Scientist: The target is a transcriptional repressor from Cyanophyceae, possibly one domain of it, and the binder is a nanobody. Both chains are numbered sequentially.

Target sequence: MTQSDSSNISERLYLEDNPAEVLRMLLNQEGFRITDQRQKILQVLREVPEGEHLSAEDVQDKLTASGEKIGFSTIYRALHLLVDLGILRELTLSEGRKYYEFCNPLMGDHHHLVCTECGTVTEFEDSAILSLGSKEALDHGFSLLDCQFTVRGLCSKCAGLS

Starting nanobody: QVQLQESGGGLVQAGGSLRLSCAASEHILGPLFLGWFRQAPGKEREFVAAIFLNLGITYYADSVKGRFTISRDNAKRTQYLQMSSLKPEDTAVYYCAASLLLDIGDSDEDYNYWGQGTQVTVSS

A model of the two together, with the target as the first chain:
Amino acid sequence: MTQSDSSNISERLYLEDNPAEVLRMLLNQEGFRITDQRQKILQVLREVPEGEHLSAEDVQDKLTASGEKIGFSTIYRALHLLVDLGILRELTLSEGRKYYEFCNPLMGDHHHLVCTECGTVTEFEDSAILSLGSKEALDHGFSLLDCQFTVRGLCSKCAGLS
Amino acid sequence: QVQLQESGGGLVQAGGSLRLSCAASEHILGPLFLGWFRQAPGKEREFVAAIFLNLGITYYADSVKGRFTISRDNAKRTQYLQMSSLKPEDTAVYYCAASLLLDIGDSDEDYNYWGQGTQVTVSS
């Protein structure tokens, strides 16, 4: 299986004549509204403190600790579906590991400063970043789906400034 | 708890335009559907339009399709219902409603949170 399946889902929703019907088909296909494993995965992510992020492995560990027996491949597919639906964002912070956080549909997404030495993450908002992303997407004939901005550097502690 | 606040209602001549707004007062994580409903005197509340905010997917009742449009500001903090080519038949109290379930609903039973409503009056 290729990554194109996940990208194609989001692109299909955007480009279809009836995107609400495509969304309905996707949700019914996966049985999302029934009490199922996806609600348990979302609940784990809802309990994460603001500014913290979980990998797929972290999600599995928390589910196992709570007594759930959900396979890793099921968790992984659910996380990717939730990313395609715009509910979660997939982040690459340091060392290429993937992390997941909620999108806030009512507010602009925040961005990340990552210390490459200690791994601390600071979140910030700046509307100019979204404005630039929107402009560049429009100028190149793209429809903006997501705009992620990550600054990699050294925190004051690791840089010796404090 | 989602709390919703509508504004922008008022009196307008037929053929005119109004823009209603809906602001949510709470931080929301997860799926979010925002629906617009209206109720004319002596009639049942009816569906007008909805948006799945996470992906910006919109859906309209046939009676308003082509005349009403949902939009939002760049920060996604406020959702607007742009109403154009207004007719006396559009006179109603307009309600903003929200659902946190993954469900595309055109029924008021699918929505858990409701604003107080804003009056729109279209004179001939």

Structures and outcomes alike are computed: a structure prediction model's view of the interface, not an assay, decides how each change is judged. The first step is L29->I + L102->K. What do the old residues touch?

Colleague: In the starting design, which is the first reference, the binder's L29 in CDR1 rests against the target's F102. Its L102 in CDR3 sits among the target's L27, F32 and I87. With both mutations, predicted binding is reduced, so the reference stays. The model doesn't settle on a reliable placement for the new side chains. A likely factor is lysine's charge in a greasy pocket, though the pair doesn't separate the two mutations.

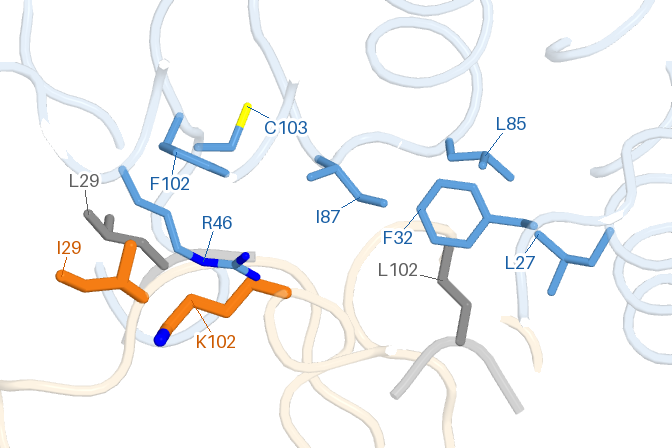
L29->I + L102->K laid onto the earlier pose, near the target's L27, F32, I87 and F102, with old side chains gray, new ones orange and target residues blue. Dashes in these pictures mark polar contacts in a single prediction; only those that persist from model to model count as bonds in the text.

Scientist: Next, still in CDR1, is G30->W + P31->K. G30 has only slight contact with the target's R46, I87, F102 and P105, while P31 packs against I87. Is there room for a large aromatic and a charge?

Colleague: The modelled interface deteriorates sharply, and the reference is unchanged. Neither new residue gets a dependable position, so there are no new contacts to read. Perhaps tryptophan is too bulky where glycine was, or lysine is poorly matched to I87; the step can't say which.

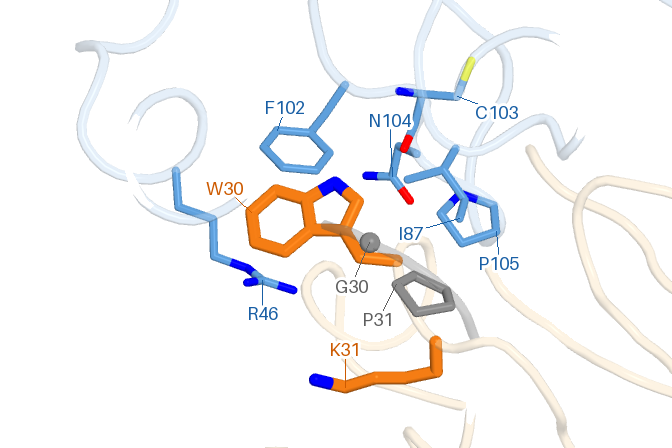
G30->W + P31->K laid onto the earlier pose, with the target's R46, I87, F102 and P105 among the residues drawn.

Scientist: The next step moves to CDR2, with L55->W + I57->R. What is at stake there?

Colleague: The binder's L55 packs on the target's L85, and I57 nestles against P19, A20 and L23, all nonpolar. This pair is computed to be strongly unfavorable, and the starting design remains the reference. The variant's pose is too uncertain to show what replaces those contacts. Arginine's charge probably suits that nonpolar patch badly, but tryptophan's bulk may contribute too.

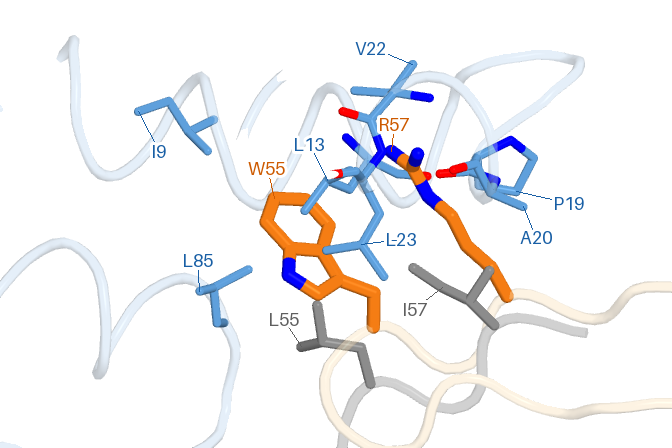
L55->W + I57->R laid onto the earlier pose, with the target's L13, P19, A20, L23 and L85 among the residues drawn.

Scientist: Back to CDR1 with G30->Y + P31->R. Here the aromatic is smaller than tryptophan and the positive charge is arginine's. The old contacts are as before: a light touch from G30, and P31 on I87.

Colleague: Computed binding goes down by a large margin, and the reference holds. Again the model gives no trustworthy arrangement for the new side chains. The result agrees with the earlier pair at these positions: a big aromatic at 30 joined to a positive charge at 31 looks unsuitable, with the blame still undivided.

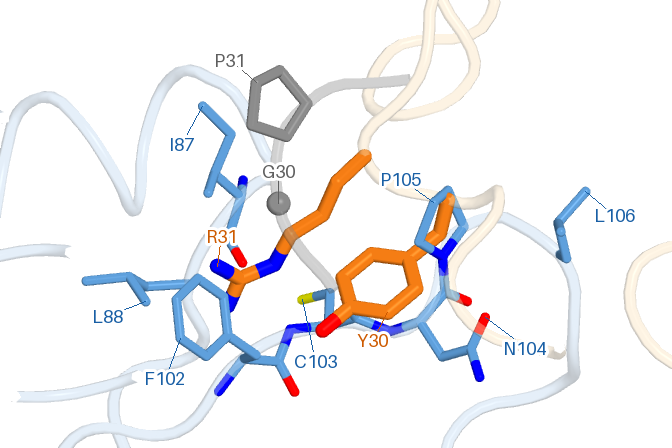
G30->Y + P31->R laid onto the earlier pose, with the target's I87, F102 and P105 among the residues drawn.

Scientist: Now a single mutation, L32->R. In the reference, the binder's L32 lies against the target's P105 and L106. Can a long, charged side chain take its place?

Colleague: It is predicted to diminish binding greatly, so L32 stays in the reference. No new contact can be assigned with confidence. Since this is the only mutation, the loss belongs to it, and the likely reason is a charge placed where leucine met nonpolar residues.

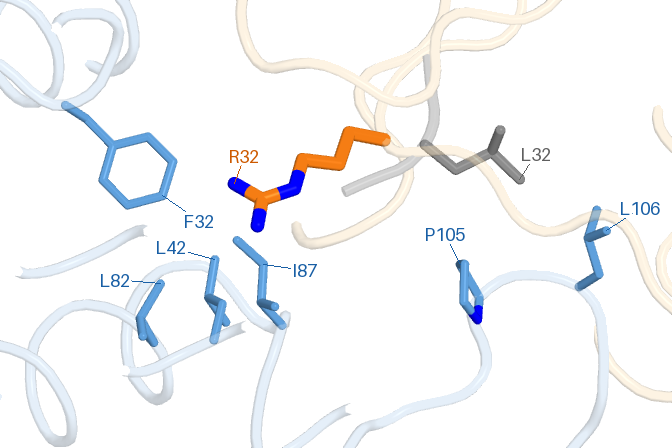
L32->R laid onto the earlier pose, with the target's I87, P105 and L106 among the residues drawn.

Scientist: Next is L29->F + L102->F, which keeps both positions nonpolar but makes them aromatic. L29 touches F102 on the target; L102 touches L27, F32 and I87.

Colleague: The modelled interface deteriorates badly, and the reference is kept. The new phenylalanines have no well-defined placement. Both are larger than leucine, so crowding is a reasonable guess, at one site or both. Being nonpolar is evidently not enough to rescue this pair.

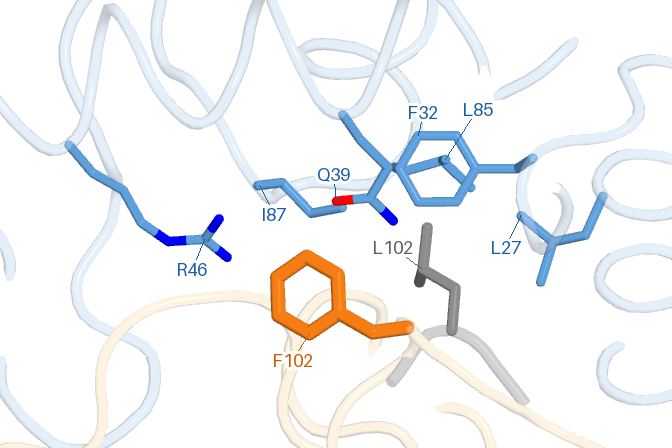
L102->F, from the step that also carries L29->F, laid onto the earlier pose near the target's L27, F32 and I87.

Scientist: The next step is D103->W, also in CDR3. What does the aspartate do?

Colleague: The binder's D103 forms a salt bridge with the target's R33. Replacing it leaves predicted binding reduced, though less severely than in the previous step, and the reference doesn't move. The tryptophan's own contacts can't be read reliably. Tryptophan has no charge to offer R33, which probably explains at least part of the loss.

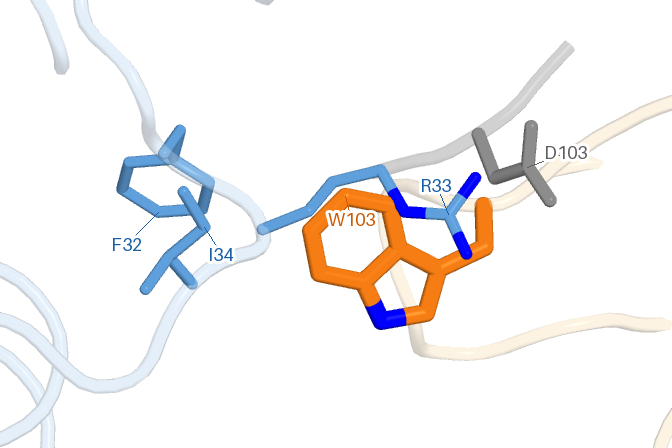
D103->W laid onto the earlier pose, with the target's F32, R33 and I34 drawn.

Scientist: Now G30->N + Y59->I. G30 still has only its light touch on R46, I87, F102 and P105, and Y59 in CDR2 has no steady contact with the target. Does a small polar residue fare differently at 30?

Colleague: Yes, computed binding goes up, and this design becomes the new reference. N30 now packs on the target's F102, hydrogen-bonds to N104, and makes a backbone hydrogen bond to R46. I59 merely grazes A20.

The binder also shifts. L32 and F52 gain packing on I87, and L53 gains L106, while A24 and I28 lose L106 and L29 loses F102. N30's polar side chain plausibly helps, but the other mutation and the shift prevent a clean assignment of credit.

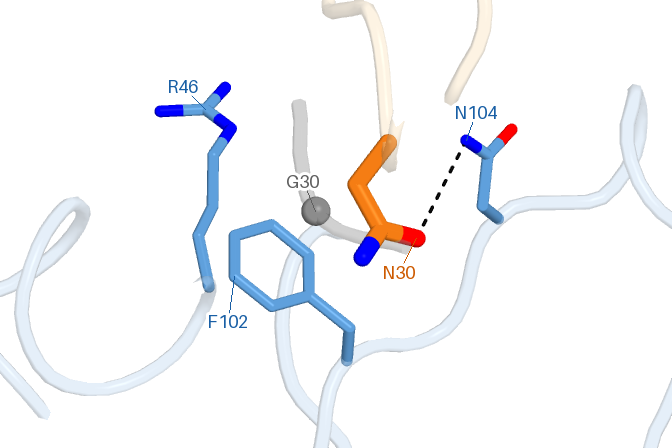
G30->N, with the old binder laid onto the new pose, near the target's R46, F102 and N104.

Scientist: With N30 and I59 carried forward, the next step is L55->F. L55 is packed against the target's L85. Might an aromatic cover more surface?

Colleague: It is computed to be markedly unfavorable, and L55 is retained. The model can't place the phenylalanine securely. Because the mutation stands alone, position 55 itself appears sensitive. Phenylalanine remains nonpolar, so its greater size is the likelier problem.

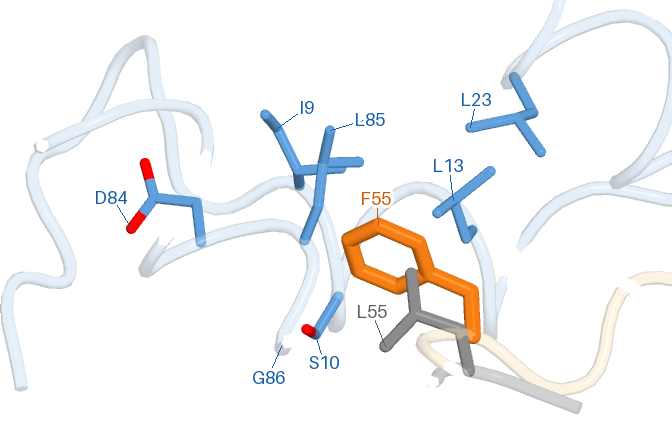
L55->F laid onto the earlier pose, with the target's L13, L23, L85 and G86 among the residues drawn.

Scientist: Next comes N30->K + F52->V. N30 has the contacts just described with R46, F102 and N104, and the binder's F52 packs on the target's L23, L85 and I87.

Colleague: Together they are predicted to weaken binding heavily, so the reference stands. No firm contacts can be listed for either replacement. Lysine brings a positive charge near the target's R46, also positive, and valine offers less surface than phenylalanine. Either could matter; the step doesn't isolate them.

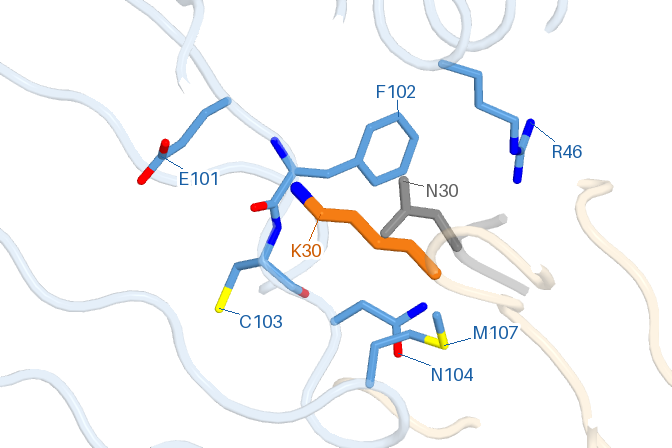
N30->K, from the step that also carries F52->V, laid onto the earlier pose, with the target's R46, F102 and N104 among the residues drawn.

Scientist: What about I57->M? Both are nonpolar, and I57 now packs on the target's L13, P19, A20 and L23.

Colleague: Even so, the modelled interface deteriorates greatly, and isoleucine remains in the reference. The methionine's position is left unresolved. Its side chain is longer and more flexible than isoleucine's, so a poorer fit is a fair inference. Shape seems to matter here as well as polarity.

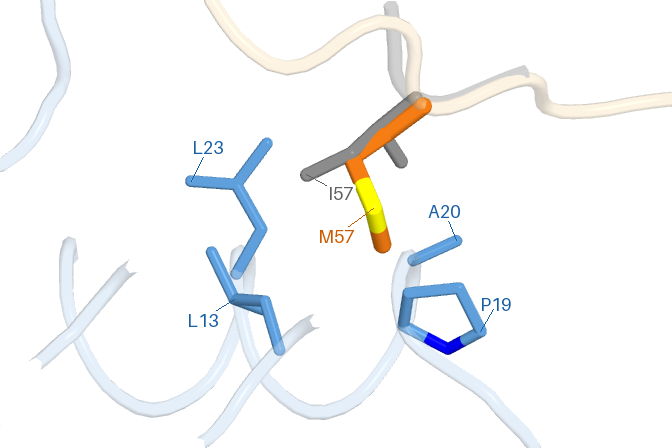
I57->M laid onto the earlier pose, near the target's L13, P19, A20 and L23.

Scientist: L32 comes up again, this time as L32->W. Since the shift, L32 packs on the target's I87. Does a nonpolar aromatic do better than arginine did?

Colleague: No, predicted binding falls steeply here too, and L32 is kept. The replacement has no clear set of contacts. Charge can't be the objection to tryptophan, so its bulk is the probable one.

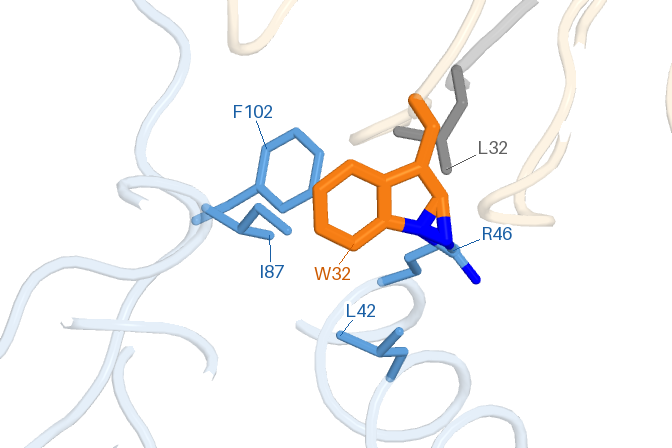
L32->W, with the target's L42, R46, I87 and F102 drawn.

Scientist: Next is N54->Y in CDR2. N54's side chain hydrogen-bonds to the backbone of the target's G86 and C103, and it packs on G86, I87 and P105. Can tyrosine make up for those bonds?

Colleague: It is predicted to boost binding, and Y54 joins the reference. Tyrosine packs on G86, I87, F102, C103 and P105, a wider set than before, although the asparagine's hydrogen bonds are no longer listed. In CDR3, L100 also gains a backbone hydrogen bond to Q39. The larger aromatic surface is the likely benefit.

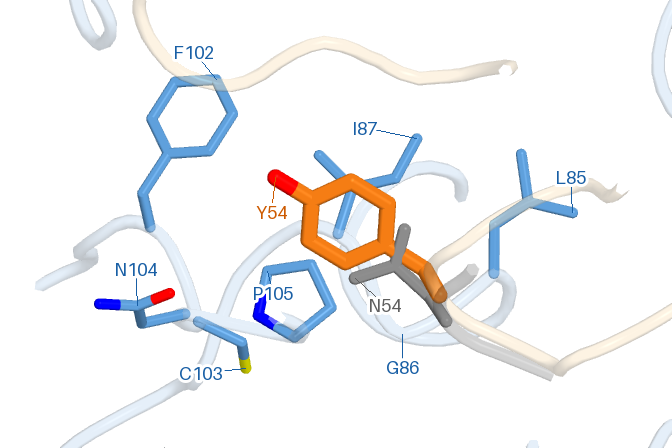
N54->Y, with the target's G86, I87, F102, C103 and P105 among the residues drawn.

Scientist: The next mutation is L101->S in CDR3. L101 makes only marginal contact with the target's Q39. Is it expendable?

Colleague: Apparently not: computed binding goes down by a large amount, and L101 stays. S101 has the same marginal contact with Q39, so the local contact explains nothing. The pose does shift: F52 loses L23 and L85, and Y54 loses F102, while I57 gains I9 and I59 gains A20. Those losses may contribute, but why this mutation triggers them isn't clear.

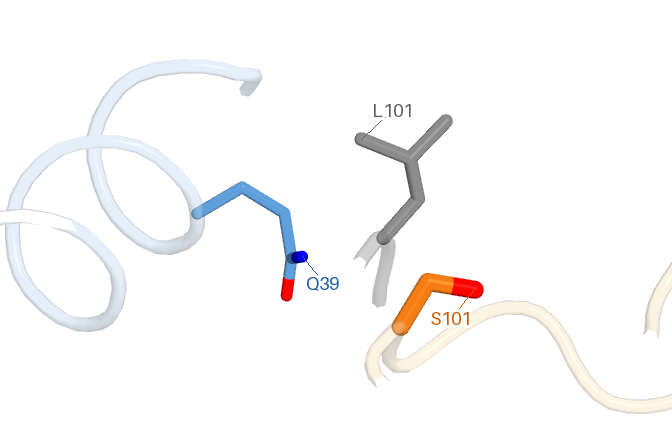
L101->S, with the target's Q39 drawn.

Scientist: D103 returns, now as D103->S. In the current reference it no longer has its salt bridge with R33 and lightly touches L27. Does it still matter?

Colleague: Predicted binding is essentially unchanged, so the aspartate is kept by default. S103 lightly touches L23 and L27. Elsewhere, I59 gains A20 and L101 gains Q39, whereas I57 loses L13, I104 loses L27, and D106 loses a salt bridge with R24. With no salt bridge at 103 left to break, a neutral result is reasonable.

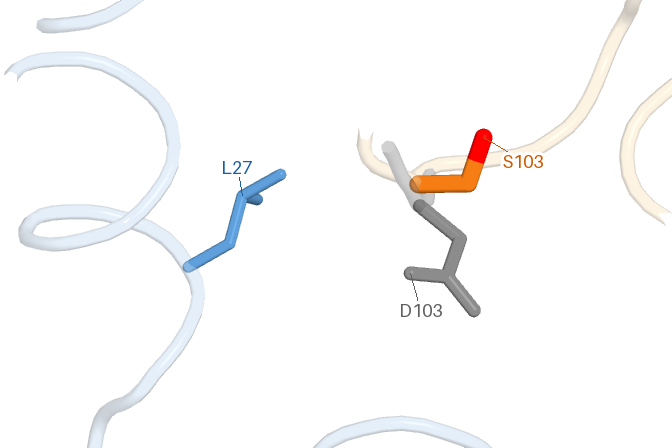
D103->S, with the target's L27 drawn.

Scientist: Now I57->V + I59->Y. I57 packs on L13, P19, A20 and L23, and I59 just brushes A20. The second mutation restores the starting design's tyrosine.

Colleague: The modelled interface improves, and both mutations enter the reference. V57 keeps all four of isoleucine's contacts, and Y59 now packs properly on A20. Y54 loses its packing on F102, I104 loses L27, and D106 loses its salt bridge with R24. Tyrosine's larger surface may help at 59, but the two mutations aren't tested apart.

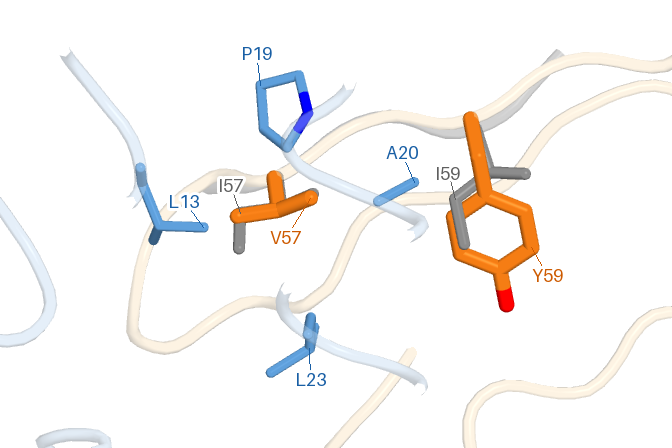
I57->V + I59->Y, near the target's L13, P19, A20 and L23.

Scientist: Next is Y54->F + L100->S. Y54 packs on G86, I87, C103 and P105, and its side chain hydrogen-bonds to the backbone of C103. L100 packs on R46 and makes backbone hydrogen bonds to Q39 and R46.

Colleague: This pair is computed to be highly unfavorable, and the reference is retained. F54 keeps the packing and regains F102, but without tyrosine's hydroxyl it loses the hydrogen bond to C103. S100 keeps only the backbone bond to R46. D106 recovers its salt bridge with R24, which evidently doesn't compensate. Either mutation could be behind the drop.

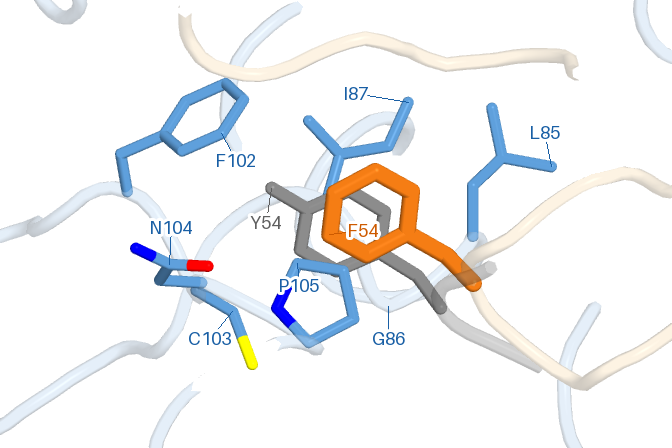
Y54->F, from the step that also carries L100->S, with the target's G86, I87, F102, C103 and P105 among the residues drawn.

Scientist: So which design ends up best?

Colleague: The one with V57 and Y59. Relative to the start it carries G30->N, N54->Y and I57->V, since position 59 is back to tyrosine. Its predicted binding is far better than the starting design's, though the model is only moderately confident in the interface.

Final nanobody: QVQLQESGGGLVQAGGSLRLSCAASEHILNPLFLGWFRQAPGKEREFVAAIFLYLGVTYYADSVKGRFTISRDNAKRTQYLQMSSLKPEDTAVYYCAASLLLDIGDSDEDYNYWGQGTQVTVSS

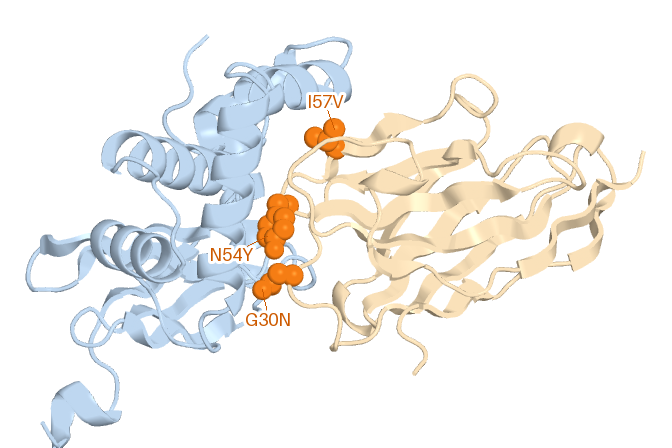
The whole final complex, with the target pale blue, the binder pale orange and the side chains that differ from the start shown as orange spheres.

Scientist: What does this target want from a binder?

Colleague: The predictions favor a compact, mostly nonpolar CDR2. F52, L55 and V57 cover the target's L13, P19, A20, L23, L85 and I87, with Y59 adding to A20. Position 55 favors leucine over phenylalanine. Position 57 accepts isoleucine or valine but not methionine, and arginine fails there in a pair. At 54, tyrosine improves on asparagine, combining broad packing with a hydrogen bond in the final model; whether its hydroxyl is essential remains open.

In CDR1, position 30 seems to favor a small polar asparagine, though its gain came alongside another mutation. Large aromatics and lysine there appear only in failed pairs. L32 should stay a leucine, since both arginine and tryptophan are predicted to be costly.

In CDR3, leucines at 100, 101 and 102 contact Q39, R46 and L27, and I104 packs on A20, L23 and R24. Keeping L101 has the clearest support; the evidence for 100 and 102 comes from pairs. An acid at 103 is worth keeping if it pairs with R33, but matters little once that contact is gone.

What to avoid is charge against the nonpolar patches and extra bulk where leucine already fits.